The target is a DUF4259 domain-containing protein from Janibacter.

Target sequence: MILDEVLSAVQDDWVAEVEIYSLCLEAMSEEAGHDPDPVDVRAAAIEVAAGGVEQGLLVAGDLTRSGFVAWDLSPQESVARLREAWLGAAHPDVDWGEVAWFDSTEAGDARAGQSTSHS

Starting nanobody, numbered sequentially: QVQLQESGGGLVQAGGSLRLSCAASGRILSNYVFGWFRKAPGKEREFVAAISWRFGVTYYADSVKGRFAFSRDNAKNTVYLQMNSLKPEDTAVYYCVAAKKSIYNPREAEDYLYWGQGTQVTVSS

In silico complex, binder last:
């Protein structure tokens, strides 16, 4: 599951939206045997990020010089914001951190500990 | 603590290609970011490109986008910069750099902790 890869990565450091895009691109490319349409990769990456936030596993925010700052928004509001920003971007493979950065929640950390043994 | 060793620089005619390599030794954490900066005589250091070690996500300066391709080989602890369609204005010393991914802006030279010694690229007309 791509979300589990995101949760694993977040244990090491915060994750930018384009890094979720890259995970989706890699998985979709392997399945198809060629590079998929960037618009389709964006759609998949948005659903991974939105799912993580909706399930209370990820928190969306901004990266600043002093670190990660969660958006002061509900999960639903955060999902709406990230969809609007990502779909509105000039290119589906947005600049590093242009849309959002992600941290894990306590629940996300717990799931990351369980999922590492599955692979 | 990471040590960086560049190679692949040299003299090439305008329109030609070169491939720079940067071998990393020491401890590389999965969240590291690698990059290339260049310094030409009489100019400030200029950001060229960055790549995330874990994800392979690349970012390019506008002046090189479409001509340069940055890649990594995790098994060899090496990153590569393929430079195509080279122009005389690409002439510079190219420095391989590294930082932890959590840096705010990959374009800022001050955010990179580790620097190689540099490799000269000269593009003749």
């Amino acid at each position: 599951m791509i979300l589990d890869e995101v949760l694993s990565a977040v244990q090491d450091d915060w994750v930018a939206e384009v890094e979720i895009y890259s995970l989706c691109l890699e998985a979709m490319s392997e399945e198809a045997g060629h590079d998929p349409d960037p618009v389709d990769v964006r759609a998949a990456a948005i659903e991974v990020a939105a799912g993580g936030v909706e399930q209370g596993l990820l928190v969306a925010g901004d990266l600043t010089r002093s670190g990660f700052v969660a958006w002061d928004l509900s999960p639903q509001e955060s999902v709406a914001r990230l969809r609007e920003a990502w779909l509105g971007a000039a290119h589906p493979d947005v600049d590093w951190g242009e849309v959002a950065w992600f941290d894990s929640t306590e629940a996300g950390d717990a799931r990351a500990g369980q999922s590492t043994s599955h692979s | 603590q990471v040590q960086l060793q560049e190679s692949g620089g040299g003299l090439v005619q305008a329109g030609g290609s070169l491939r720079l390599s940067c071998a990393a030794s020491g401890r590389i954490l999965s969240n590291y970011v690698f990059g290339w900066f260049r310094k030409a005589p009489g100019k400030e250091r200029e950001f060229v490109a960055a790549i995330s070690w874990r994800f392979g996500v690349t970012y390019y300066a506008d002046s090189v986008k479409g001509r340069f391709a940055f890649s990594r080989d995790n098994a060899k602890n090496t990153v590569y910069l393929q430079m195509n369609s080279l122009k005389p204005e690409d002439t510079a010393v190219y420095y391989c750099v590294a930082a932890k991914k959590s840096i705010y802006n990959p374009r800022e030279a001050e955010d990179y902790l580790y620097w190689g010694q540099g490799t000269q690229v000269t593009v003749s007309s």

All structures and binding effects were computed rather than measured.

With N31Y/K101D/Y104V, predicted binding came out far weaker than for the starting nanobody, which remained the running best. The binder's Asn31 (CDR1) had hydrogen-bonded to target Asp13, while in CDR3 Lys101 had formed a salt bridge with target Glu19 and Tyr104 had rested against target Thr64 and Arg65. The mutant could not be placed reliably, but an aspartate among these acids may have been repelled.

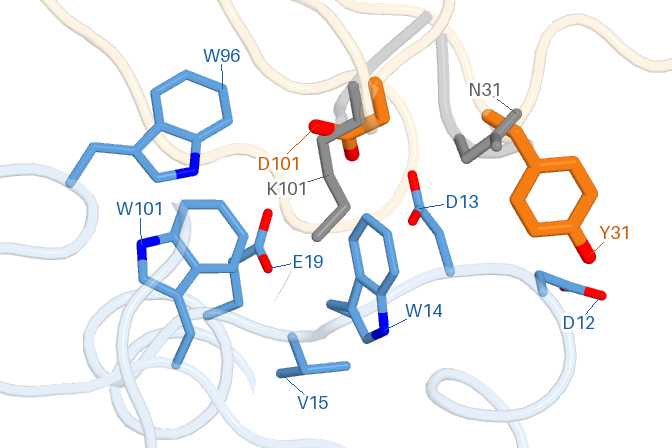
N31Y and K101D overlaid on the earlier pose near target Asp13 and Glu19, with old side chains gray, new ones orange and target residues blue. Only one of the repeated predictions is pictured each time, with dashes for its possible hydrogen bonds; the description keeps to bonds found in a majority of the models.

The I51P/Y104L mutant greatly underperformed the running best in predicted binding, and its pose was uncertain. Binder Ile51 (CDR2) had only grazed target Trp96. Proline could have distorted the backbone there, and leucine lacked the flat ring that Tyr104 had laid against the target.

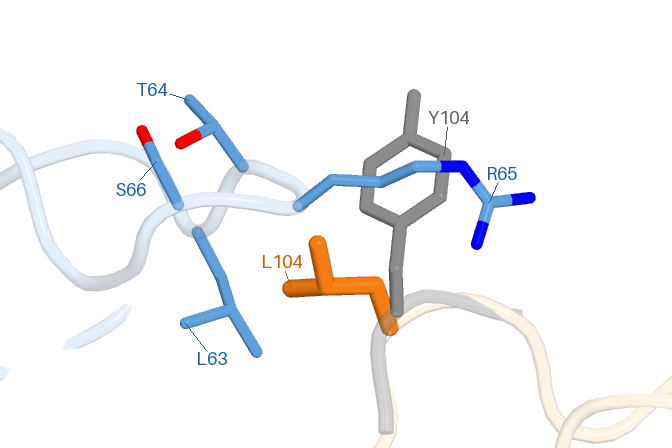
Y104L overlaid on the earlier pose near target Thr64 and Arg65.

In V57I/Y104W/D111E, the modelled association was weaker than in the running best. Binder Val57 (CDR2) had packed against target Val18 and Glu19, and Asp111 (CDR3) had paired with target Arg65. All three substitutions added size while keeping similar chemistry, but without a dependable pose, crowding was only a guess.

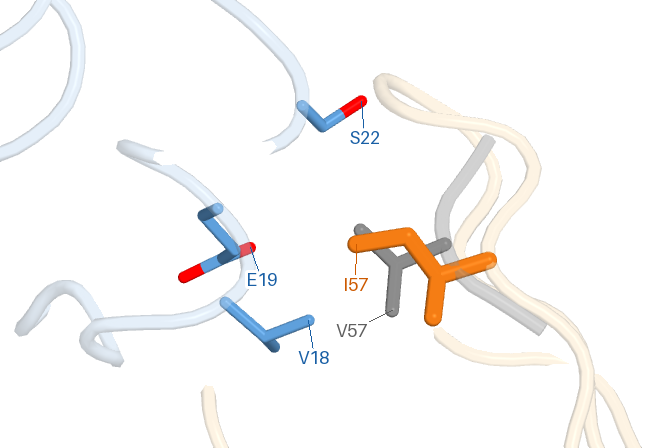
V57I near target Val18, Glu19 and Ser22.

V57L/S102G was expected to bind far less tightly than the running best. Binder Ser102 (CDR3) had made a backbone hydrogen bond to target Asp13 and touched target Trp14. No clear pose emerged; glycine may have loosened the loop, or leucine may have fitted poorly in place of Val57.

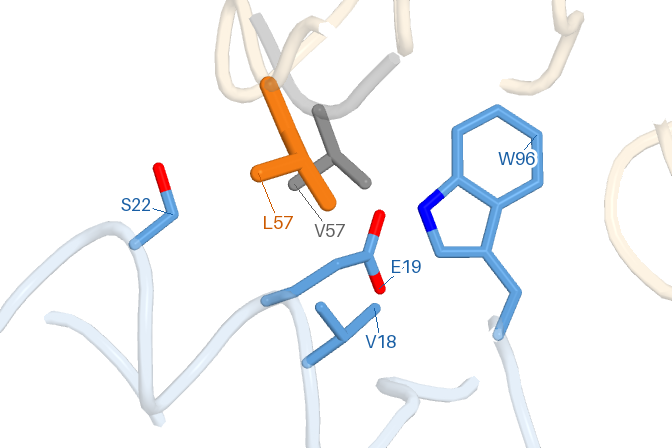
V57L near target Val18, Glu19 and Trp96.

With F55I/D111Y, predicted binding deteriorated sharply, leaving no trustworthy pose. Binder Phe55 (CDR2) had lain against the target's helical residues Ala9, Glu19 and Leu23. Isoleucine probably covered this patch less well, while tyrosine at 111 gave up the charge that had complemented target Arg65.

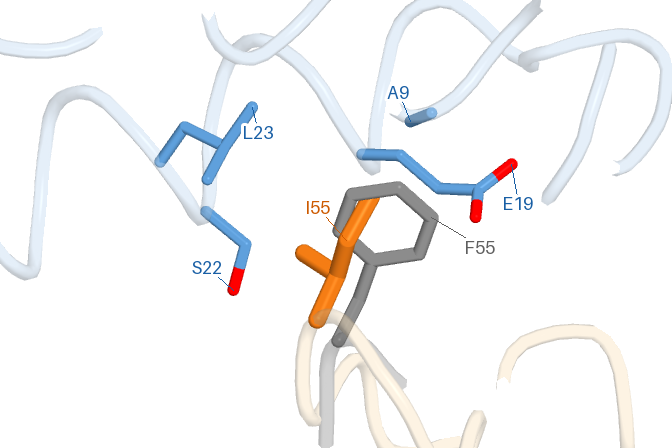
F55I near target Ala9, Glu19 and Leu23.

With S52T/I103L, computed binding came out about equal to the running best, which was kept. Binder Thr52 (CDR2) packed against target Trp96 as serine had, and Leu103 (CDR3) brushed target Leu63 as isoleucine had. New contacts elsewhere, including binder Pro106 with target Trp96, brought no net advantage.

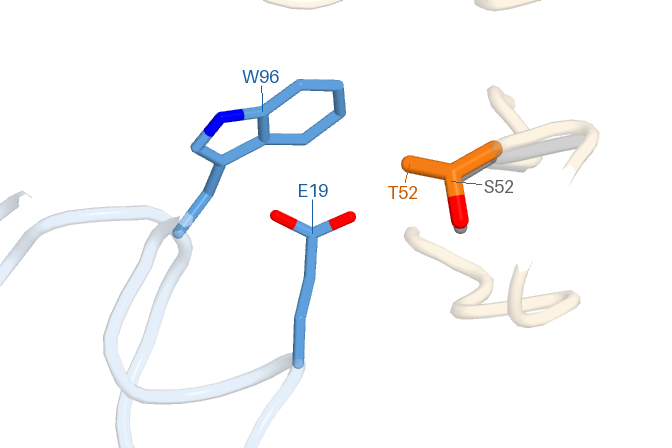
S52T near target Glu19 and Trp96.

V33I/S102M/Y104M underperformed the running best in predicted binding. Binder Val33 (CDR1) had sat against target Trp96, and the mutant enlarged both it and Ser102 while removing the Tyr104 ring. Its placement was too doubtful to assign blame, though every mutant lacking Tyr104 had so far fared worse.

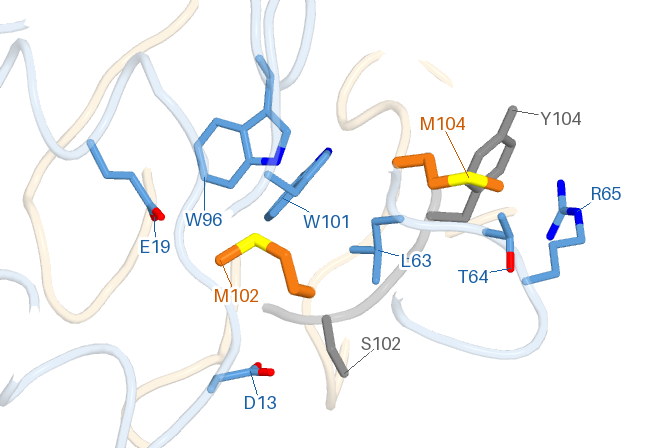
S102M and Y104M near target Asp13, Thr64, Arg65 and Trp96.

In A50K/Y59G/S102G, the computed association was weaker than in the running best, with no settled pose. In CDR2, Ala50 had just reached target Trp96 and Tyr59 had packed against target Asp95. The two glycines removed contact surface, and a long, charged lysine may have been hard to accommodate.

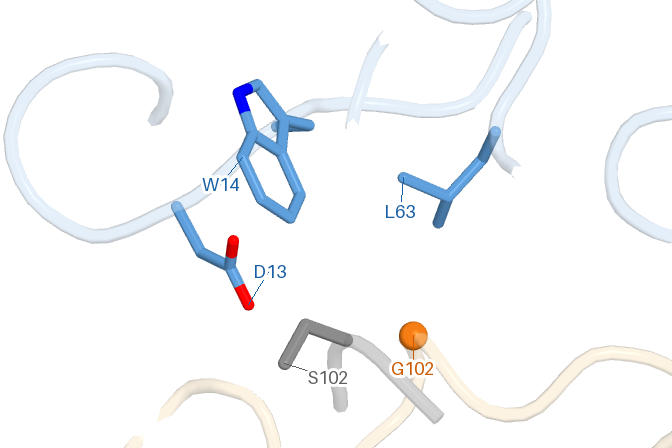
S102G near target Asp13 and Trp14.

A50P/S102H was predicted to bind more tightly and became the running best. Binder Pro50 packed against target Trp96, as Tyr59 now did too. His102 gave up serine's contact with target Trp14 but kept the backbone hydrogen bond to Asp13, packed against the target's Asp13, Glu19, Trp96 and Trp101, and hydrogen-bonded to Glu19. A ring that is both aromatic and polar plausibly suited this mix of tryptophans and acids, although the two substitutions shared the credit.

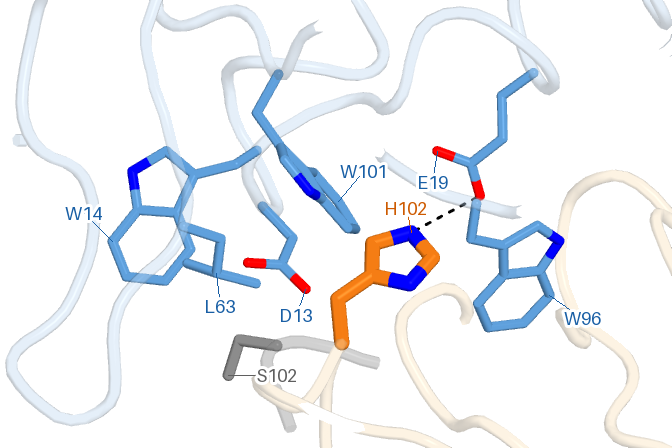
S102H near target Asp13, Glu19, Trp96 and Trp101.

With S52D/I103M, modelled binding deteriorated greatly against the new running best. The binder's Ser52 had adjoined target Trp96, while Ile103 had hardly touched target Leu63. The pose was unresolved, but a charge pressed against a tryptophan on this acidic surface seemed the likelier problem.

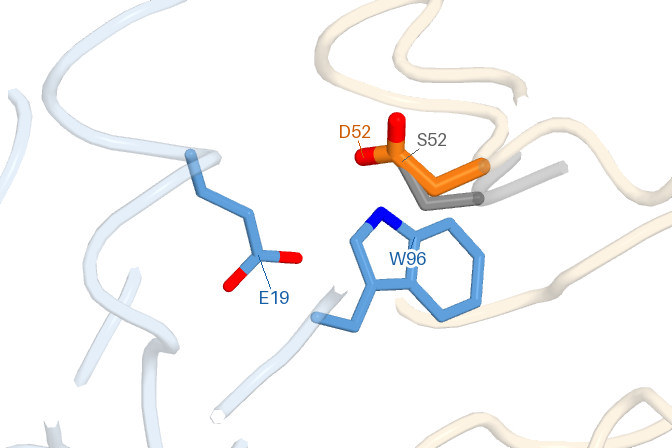
S52D near target Glu19 and Trp96.

With L29P/H102S/L113A, predicted binding came out weaker than for the running best. Binder positions 29 and 113 made no lasting target contact before or after. Ser102 returned to target Trp14 and lost histidine's wider contacts, and binder Ser30 lost its hydrogen bond to target Asp12. Binder Lys101 regained its salt bridge with target Glu19, apparently without compensating. This pointed to His102, though the other substitutions could have altered the loops.

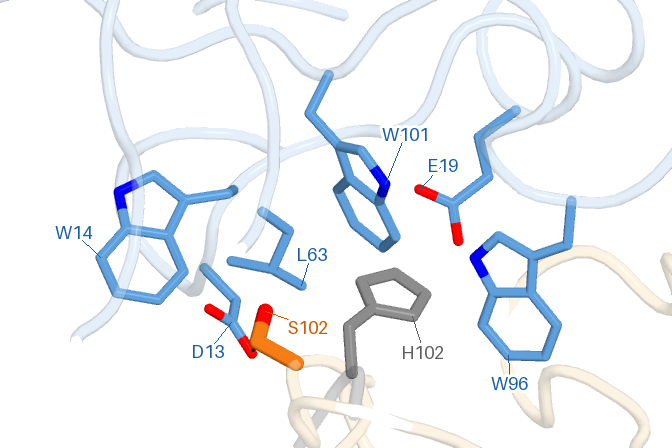
H102S near target Asp13, Trp14, Glu19 and Trp96.

S30T/V57I/Y104E fell far short of the running best in computed binding and had no credible pose. Binder Ser30 (CDR1) had hydrogen-bonded to target Asp12, and Tyr104 had covered target Leu63, Thr64 and Arg65. Glutamate might have paired with that arginine, but probably could not replace the ring's packing. The other two substitutions, each adding one carbon, may also have contributed.

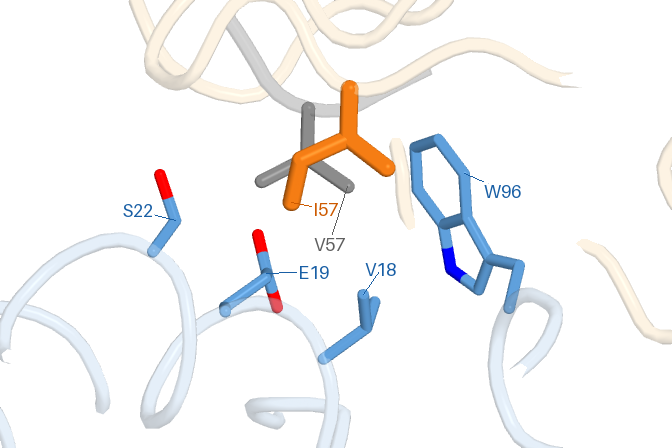
V57I near target Val18, Glu19 and Trp96.

In Y32L/K101Q/I103M, the predicted association was stronger, making this mutant the running best, with Pro50 and His102 retained. Binder position 32 (CDR1) stayed out of steady contact, Gln101 grazed the target's Trp14 as well as Asp13, and Met103 only brushed target Leu63. The larger change was at binder Arg54 (CDR2), which traded its salt bridge with target Asp12 for one with Glu19. It also replaced its packing against target Ala9 with hydrogen bonds to the backbone of Ala9 and Trp14, while binder Ser30 lost its bond to Asp12. Removing the lysine's charge may have let the arginine move in, but no substitution was tested alone.

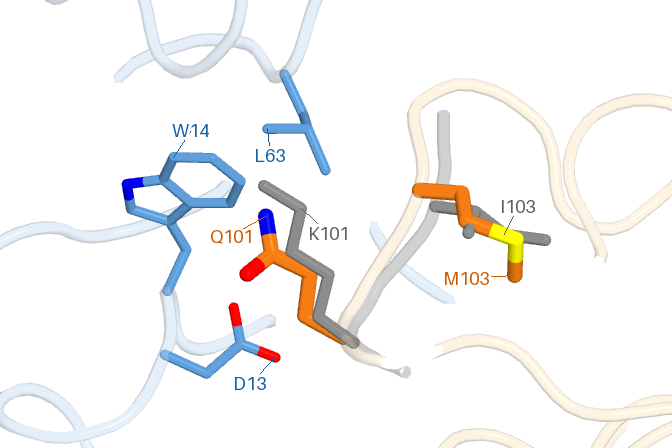
K101Q and I103M near target Asp13, Trp14 and Leu63.

S52D/D111Q was expected to bind much less tightly than the running best. Binder Asp52 still packed against target Trp96 but lay close to the like charge of target Glu19, while Gln111 lost what had become a marginal contact with target Arg65. Repulsion would explain both mutants carrying Asp52, as well as the tolerance for neutral threonine.

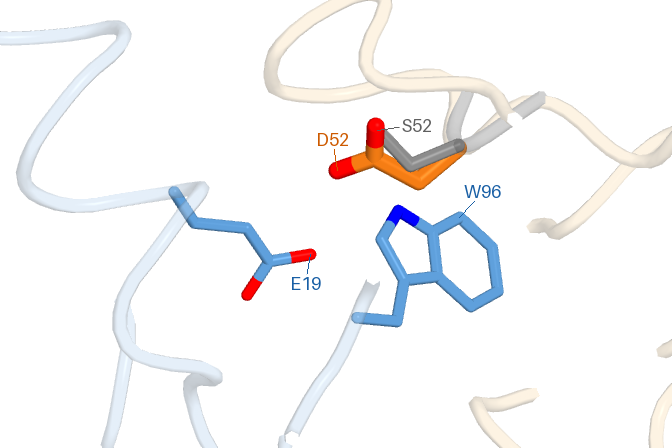
S52D near target Glu19 and Trp96.

With R54S/Y59F/R107D, predicted binding deteriorated steeply and the pose became unreliable. Serine was presumably too short to reproduce binder Arg54's hydrogen bonds and could not form its salt bridge. Binder Tyr59 lost its hydroxyl beside target Asp95 and Trp96, and Arg107 (CDR3), which had skimmed target Asp95, became another acid.

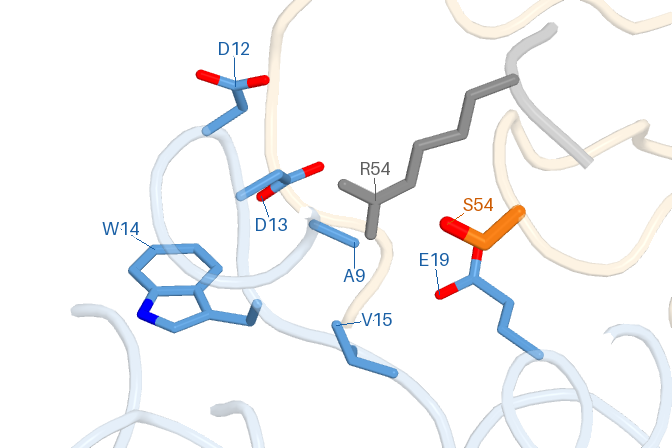
R54S overlaid on the earlier pose near target Ala9, Trp14 and Glu19.

With P50A/H102S, modelled binding came out far weaker than for the running best. Binder Ala50 no longer held target Trp96, and Ser102 exchanged histidine's broad packing and bond to target Glu19 for contact with target Trp14. New hydrogen bonds, from binder Asn31 to target Asp13 and binder Gln101 to target Glu19, did not make up the loss. This reversal confirmed the pair's importance in the predictions without separating its members.

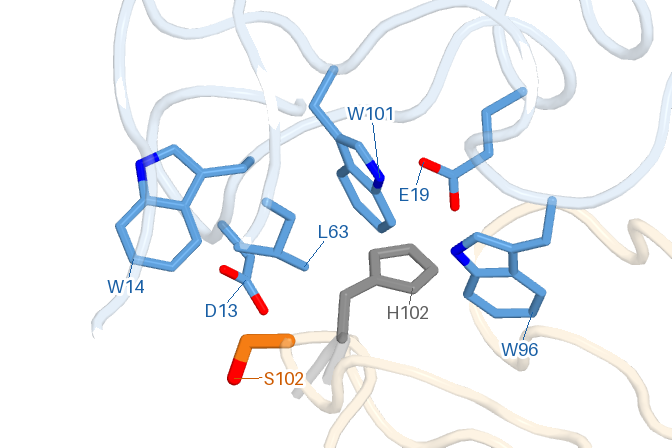
H102S near target Glu19, Trp96 and Trp101.

S30A/N31E greatly underperformed the running best in predicted binding. Binder Ser30 had by then only grazed target Asp12, whereas Asn31 had packed against target Asp13. No firm pose was available, but glutamate beside these two aspartates was probably repelled.

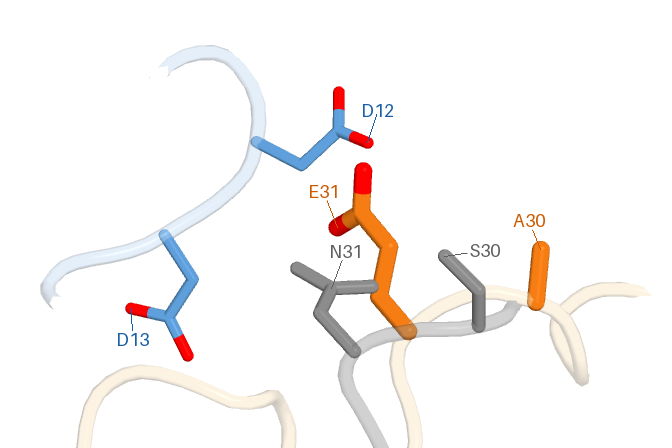
N31E and S30A overlaid on the earlier pose near target Asp12 and Asp13.

The best design overall carried Y32L/A50P/K101Q/S102H/I103M. It was predicted to bind far better than the start, with moderate confidence in its interface.

Final nanobody: QVQLQESGGGLVQAGGSLRLSCAASGRILSNLVFGWFRKAPGKEREFVAPISWRFGVTYYADSVKGRFAFSRDNAKNTVYLQMNSLKPEDTAVYYCVAAKQHMYNPREAEDYLYWGQGTQVTVSS

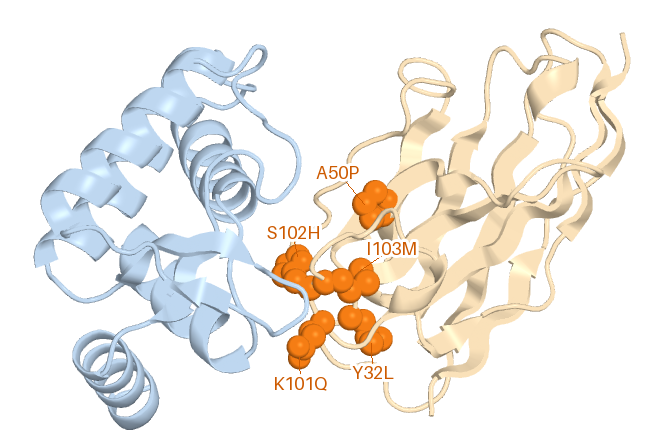
The final complex, with the target pale blue, the binder pale orange and side chains that differ from the start as orange spheres.

The predictions favored a binder that surrounded target Trp96, using compact, uncharged residues at 33, 50, 52 and 57 together with Tyr59 and Pro106. The best-supported choice was Pro50 combined with His102, whose polar ring reached both the target's tryptophans and its acids. The favored design also had Arg54 to engage target Glu19 and nearby backbone, neutral Asn31 against target Asp13, and the aromatic rings of Phe55 on the helical patch and Tyr104 on target Thr64 and Arg65. Position 103 accepted several hydrophobic side chains, and 101 did not need a positive charge once His102 was present.

The predictions argued against acids at binder positions 31, 52 and 101, near the target's Asp12, Asp13 and Glu19. Mutants that replaced Tyr104, enlarged Val57 or put glycine at 102 also fared worse, although these substitutions always came with others.